# Nanobody substitutions against an HTH LytTR-type domain-containing protein

The target is an HTH LytTR-type domain-containing protein from Bacteroidota.

Target sequence (possibly a single domain): METIKYIDNCPQVHVGSRKYLAPDEILHLESDLNYTQILLSNGKKILSSTTLKIIENRLMPFKNFVRINRQSVVNLDLVEKIEDQTLFLPGERKIIFSRRREKAWRNR

Starting nanobody, numbered sequentially: QWQLVESGGGLVQAGGSLRLSCTASGFTVSTYTMGWYRQTAGNEREWVAFIARSGGTTYADSVKGRFTISRDNAKNTVYLQMNSLKPEDTAVYYCAAKRFGELEFSWGQGTPVTVSS

Backbone model:
């Protein structure tokens, strides 16, 4: 099974449940027990049976996804701004970057 | 060196339309996330729209349905089509480009838009 395939030169990432998504469609991924809630940039949500850690690893080559706390991976390219460890996302969403992970990311 | 040059701003009556342009040099616009921000005096820059590398678009709620971000890769240019303009849309509009995984943008000089009632 391909974890990444290309359609019209656009990468598509296998996010489980027989679904492929373009990385640019993904705004935020959130752990929900053994499932992952995937928030798309258009506001729709997808539930995947694949864990957050596995999807995170598949997204690593695109270099814009960062694990910001135990439950969340965010597409930093779609973050509006960061203030006091708060990431501001489209749709008036706010997510806290854990102190440990922010420090590690800034020192990378 | 990355450069972004905005144009197309001006004075327009409420209900009117303008198209802003942003021509990039030093990089290819389709390789990075591009965006538009706007700023009024004494305030922080406010996000307006993004166009992702794949061409997918995202808008602030205040402009959704009225503004369209697009790009022309042959001209290395990003556009903001602004329709149904309101006096509240009066601002300096900035083109923005973001390197992969960074939180900081490269900015243009801005193009002023005034919407009169």
């Amino acid at each position: 099974m391909e974890t990444i395939k290309y359609i019209d030169n656009c990468p598509q990432v296998h996010v489980g449940s027989r679904k492929y998504l373009a990385p640019d469609e993904i705004l935020h991924l959130e752990s929900d027990l053994n499932y992952t809630q995937i928030l798309l940039s258009n506001g729709k949500k997808i539930l995947s049976s694949t864990t957050l850690k596995i999807i995170e690893n598949r997204l690593m080559p695109f270099k814009n996804f960062v694990r910001i706390n135990r439950q969340s991976v965010v597409n930093l390219d779609l973050v509006e701004k960061i203030e006091d460890q708060t990431l501001f996302l489209p749709g008036e969403r706010k997510i806290i970057f854990s102190r440990r992970r922010e420090k590690a990311w800034r020192n990378r | 060196q990355w450069q972004l040059v905005e144009s197309g701003g001006g004075l327009v009556q409420a209900g009117g339309s303008l198209r802003l342009s942003c021509t990039a040099s030093g990089f290819t616009v389709s390789t990075y996330t591009m965006g538009w921000y706007r700023q009024t005096a004494g305030n922080e820059r406010e996000w307006v729209a993004f166009i992702a590398r794949s061409g997918g678009t995202t808008y602030a709620d205040s402009v959704k349905g009225r503004f369209t971000i697009s790009r022309d890769n042959a001209k290395n240019t990003v556009y903001l089509q602004m329709n149904s303009l309101k006096p509240e849309d009066t601002a300096v509009y900035y083109c923005a480009a973001k390197r992969f995984g960074e939180l900081e943008f490269s900015w243009g000089q801005g193009t002023p838009v005034t919407v009169s009632s």

All structures and binding effects described here are computed, not measured.

## T33A + L103P

In the starting binder, T33 in CDR1 rests against target D77, and L103 in CDR3 against target L76 and I82. This pair of substitutions is expected to weaken the complex greatly, so the starting design remains the incumbent. No reliable binding geometry emerges. Proline may distort CDR3, but the two effects cannot be separated.

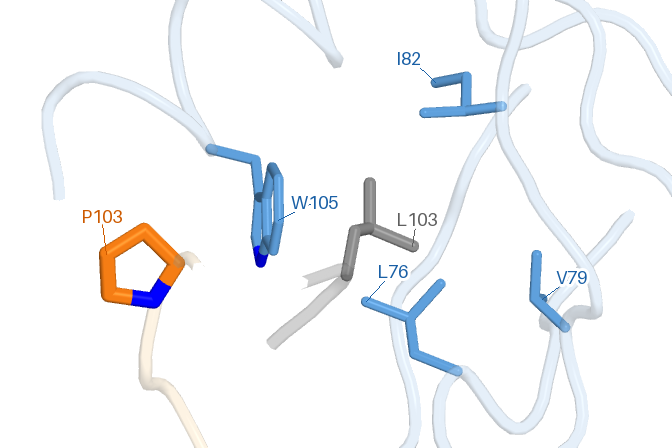
L103P laid onto the earlier pose, with the old side chain gray, the new one orange and target L76, V79, I82 and W105 blue. Each close-up shows one of several predicted models, with close polar atoms joined by dashes; some don't hold up in repeat predictions, and the text doesn't count them.

## T58N

T58 in CDR2 lies against target P90. The predicted effect of T58N on binding is strongly negative, and it is dropped. The variant cannot be placed with confidence; perhaps the more polar asparagine is a poor neighbour for the proline ring.

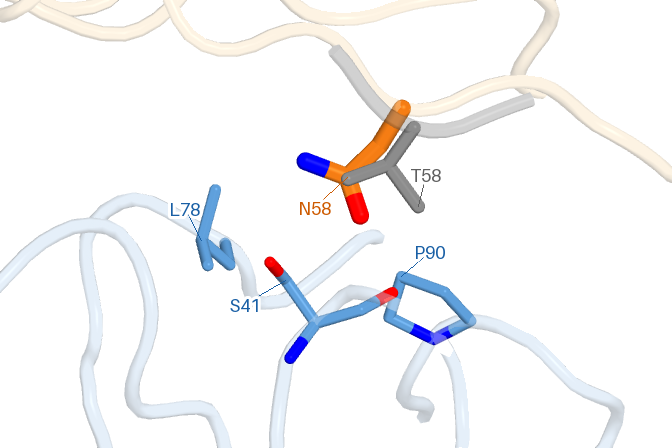
T58N with target S41, L78 and P90.

## G56F

G56 in CDR2 has no consistent contact with the target. For the G56F variant, predicted binding improves, and it becomes the incumbent. The ring lies on target D24 and E25, probably covering surface that glycine leaves bare. Elsewhere, binder L103 reaches target L87, while binder T58 eases off target P90.

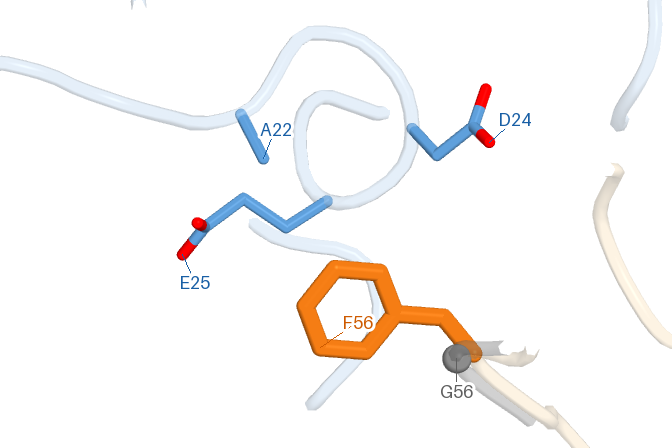
G56F with target A22, D24 and E25.

## R53T + F56G

R53 in CDR2 forms a salt bridge with target D77 and hydrogen bonds with target N64 and, through its own backbone, D24. Binder F56 covers target D24 and E25. Relative to the incumbent, the pair sharply lowers modelled affinity and is discarded. No dependable pose is found. Since F56G merely restores the starting residue, losing the arginine's polar contacts is the likely cause of the lost pose.

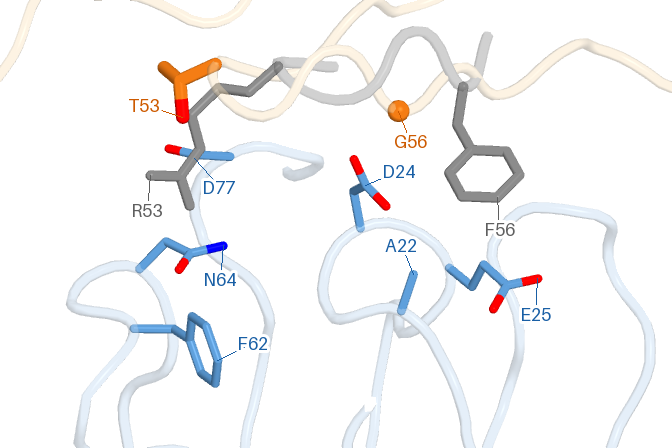
R53T + F56G with target D24, E25, N64 and D77.

## R99N + F100Y

In CDR3, R99 grazes target D77, and F100 grazes target K63 and D77. These substitutions are expected to leave the complex about as stable, so the incumbent stays. Binder N99 remains peripheral, while Y100 hydrogen-bonds to the target F62 backbone and lies against target K63, N64 and D77. The contacts do not explain why no gain follows.

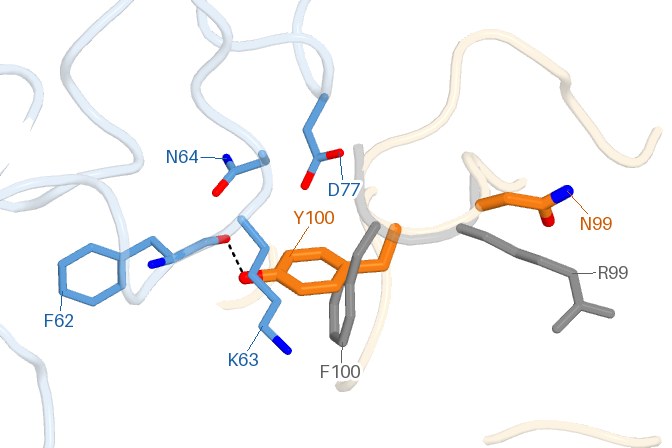
R99N + F100Y with target F62, K63, N64 and D77.

## T58R

In the incumbent, T58 only brushes target S41 and P90. The computed effect of T58R on binding is strongly negative, and threonine is kept. The variant has no trustworthy pose to inspect, though a long, charged side chain may be hard to accommodate here.

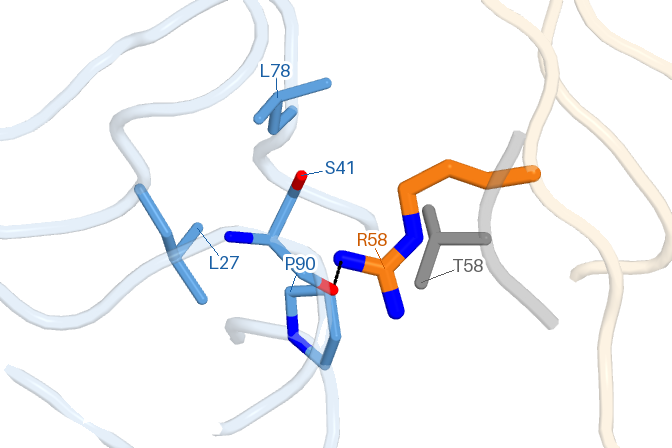
T58R with target L27, S41, L78 and P90.

## A52L + F100T

A52 in CDR2 touches target D24, and binder F100 skims target K63 and D77. For this variant, binding is predicted to improve, and both substitutions join G56F in the incumbent. Binder L52 spans target D24, D77 and L78, while T100 settles against target K63 and N64. Binder R53 loses its backbone bond to target D24, and binder D61 is no longer near the like-charged target E92. Closer packing at either substituted site could account for the gain.

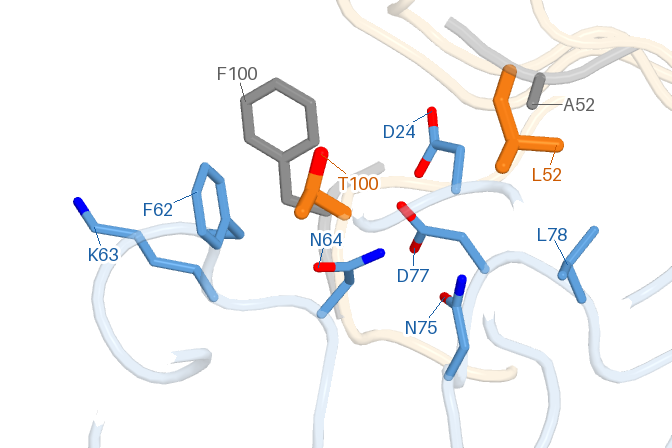
A52L + F100T with target D24, K63, N64, D77 and L78.

## G101E

The backbone of G101 in CDR3 hydrogen-bonds to target D77. With the incumbent as the baseline, G101E greatly lowers predicted affinity and is rejected. The bond disappears, and the glutamate hardly reaches target W105 and R108. Although binder K98 gains a bond to the target D77 backbone, binder T100 leaves target K63 and N64, and binder E102 loses its salt bridge to target R108. The loop may depend on glycine's small size or flexibility.

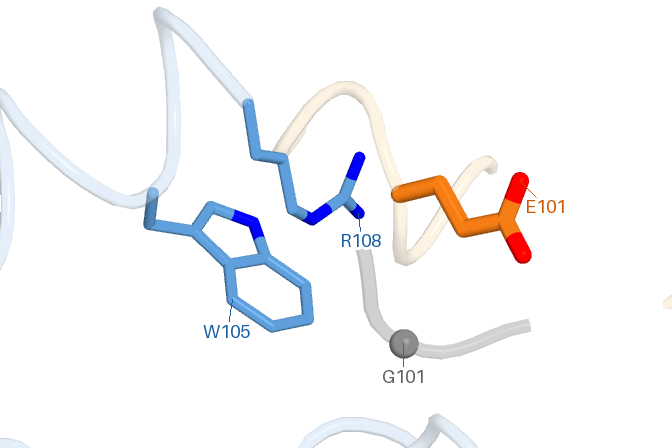
G101E with target W105 and R108, the old binder laid onto the new pose.

## K98S

K98 in CDR3 hydrogen-bonds to the backbone of target L76 and V79 and leans on target D77. K98S is expected to weaken the complex severely, so lysine stays. Serine bonds to the target D77 backbone instead, and the binder shifts. Its framework loses the hydrogen bond from Y37 to target E80 and the salt bridge from E44 to target K81. Lysine's long reach to backbone carbonyls probably holds the binder in register.

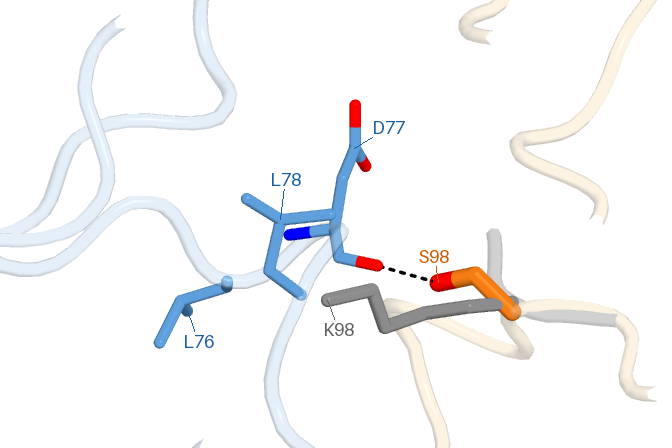
K98S with target L76, D77 and L78, the old binder laid onto the new pose.

## F56H

Binder F56 now sits against target D24, E25 and S41. The predicted effect of F56H on binding is roughly neutral, and the incumbent stands. Histidine keeps these neighbours and hydrogen-bonds to target S41, while binder D61 again nears target E92. A polar ring seems to serve about as well on this polar patch.

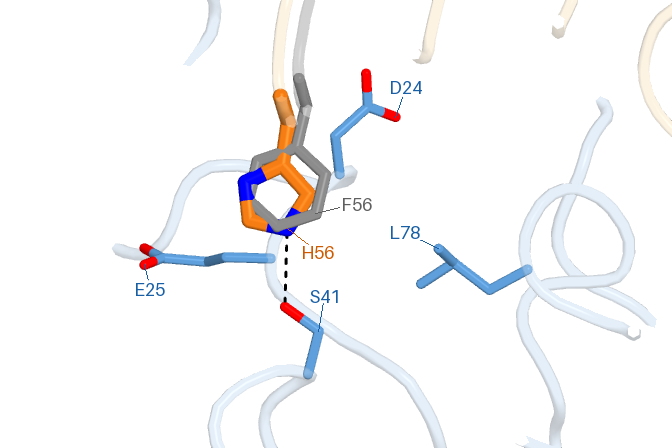
F56H with target D24, E25, S41 and L78.

## F50N

F50 in CDR2 lies across target L78, V79 and E80. For the F50N variant, modelled binding deteriorates sharply, and it is set aside. Asparagine makes only glancing contact with target D77, and binder F56 leaves target E25. A small amide probably cannot replace the ring on this largely hydrophobic stretch.

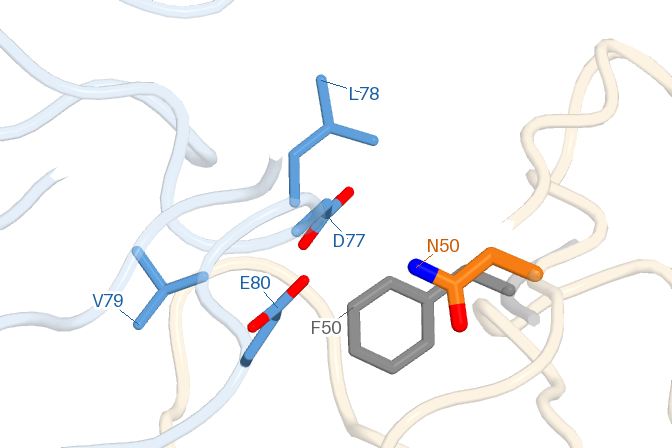
F50N with target D77, L78, V79 and E80.

## F56Y

The incumbent's F56 contacts target D24, E25 and S41. Against that baseline, F56Y raises predicted affinity and is carried forward. Tyrosine rests on target D24 and S41 but not E25. Its hydroxyl may suit the polar surroundings while preserving a ring larger than histidine's, but no new contact explains the gain.

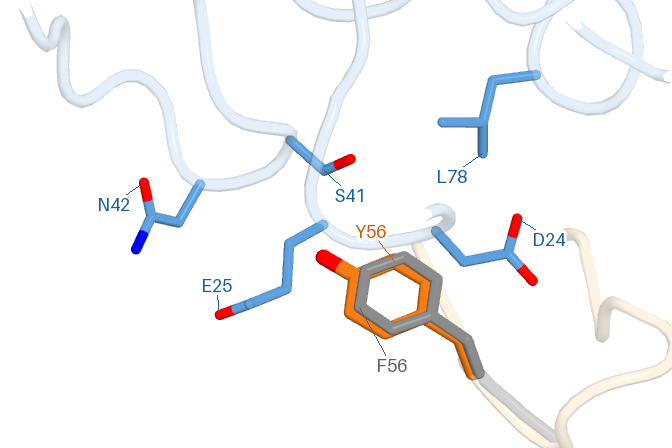
F56Y with target D24, E25, S41 and N42.

## Y56G + E102G

Binder Y56 covers target D24 and S41, and E102 in CDR3 pairs with target R108. Together, the substitutions are expected to weaken the complex greatly, and neither is kept. Binder G56 only skims target D24, and G102 target L76. Target D77 gains a hydrogen bond from binder T33 but loses the one from binder G101. The missing ring, the missing salt bridge and looser loops could all contribute.

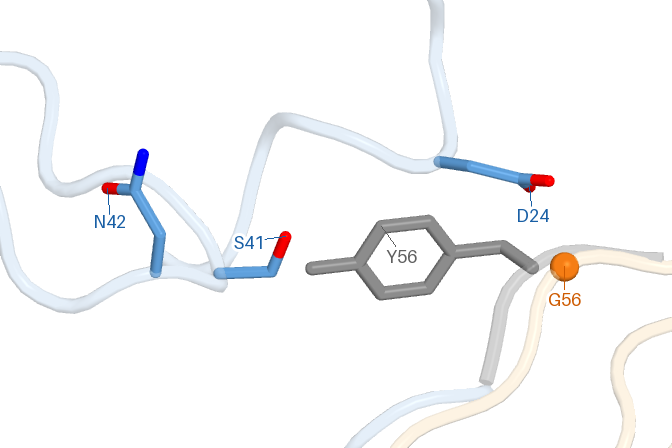
Y56G with target D24, S41 and N42.

## T100F

Binder T100 nestles against target K63 and N64. The computed effect of T100F on binding is strongly negative, so threonine remains. Phenylalanine scarcely meets target K63 and D77. Hydrogen bonds from binder R53 to target F62 and binder G101 to target D77 vanish, and binder L103 leaves target F97. The bulky ring probably unseats CDR3. This reversal shows that T100 matters in the incumbent, while the separate contribution of L52 remains unknown.

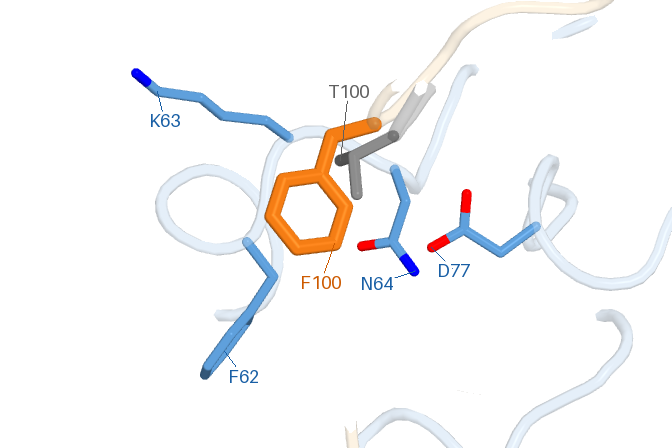
T100F with target F62, K63, N64 and D77.

## L103R

Binder L103 sits among target L76, V79, I82, L87, F97 and W105. Compared with the incumbent, L103R lowers predicted affinity steeply and is dropped. Arginine hydrogen-bonds to the target I82 backbone, forms a salt bridge with the target's own E102, and retains only I82 and W105 from that cluster. The pose shifts, taking binder W47 off target E80. The new polar bonds apparently cannot repay the lost hydrophobic burial.

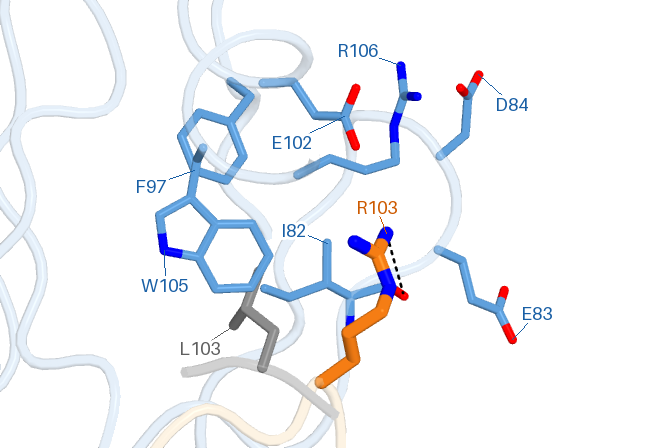
L103R with target I82, F97, E102 and W105.

## T58I + L103M

Binder T58 now only brushes target L78, while L103 fills the target's hydrophobic cluster. The pair is expected to leave the complex about as strong, and the incumbent is retained. Binder I58 meets target S41 and P90, and M103 contacts target L76, I82, F97 and R106. New hydrogen bonds link binder Y56 to target S41 and the binder G101 backbone to target R108. Both nonpolar replacements may be tolerated, or their effects may cancel.

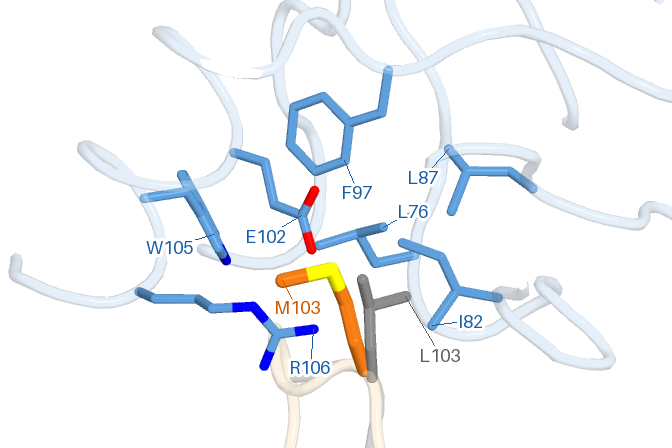
L103M with target L76, I82, F97 and R106.

## Final design: A52L + G56Y + F100T

The best design is predicted to bind far better than the start, with a confidently modelled interface.

Final sequence: QWQLVESGGGLVQAGGSLRLSCTASGFTVSTYTMGWYRQTAGNEREWVAFILRSGYTTYADSVKGRFTISRDNAKNTVYLQMNSLKPEDTAVYYCAAKRTGELEFSWGQGTPVTVSS

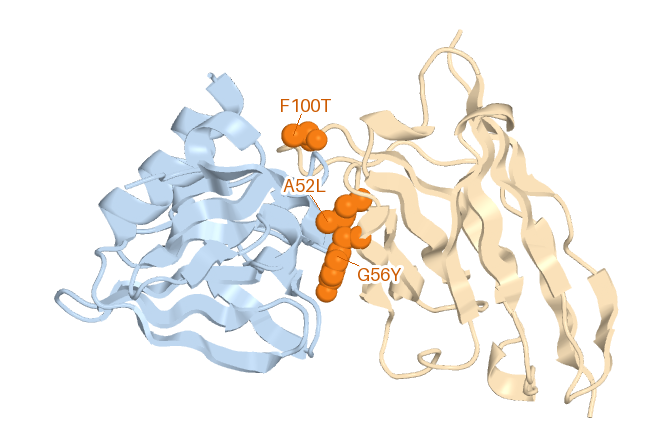
The final complex, with the target pale blue, the binder pale orange and the side chains from A52L + G56Y + F100T as orange spheres.

## What this target wants from a binder

The predictions favor a binder that grips target L76 through I82. This calls for a large hydrophobic residue such as F50 over target L78 and V79, lysine at binder position 98 to reach the target backbone, and leucine, or possibly methionine, at 103 in the hydrophobic cluster. Framework Y37, E44 and W47 add contacts, although no variant tests them.

In CDR2, the predictions favor a ring at 56 against target D24 and S41, with tyrosine the best of those tried, alongside R53 and possibly L52. In CDR3, they favor compact T100 beside target K63 and N64, and G101 with its backbone bond to target D77. Binder E102, paired with target R108, may also help, though it is never changed alone.

The predictions disfavor asparagine or arginine at binder position 58, phenylalanine at 100, glutamate at 101, arginine at 103, and short polar replacements at 50 or 98. An added hydrogen bond or salt bridge does not reliably improve computed binding, especially when existing packing is lost.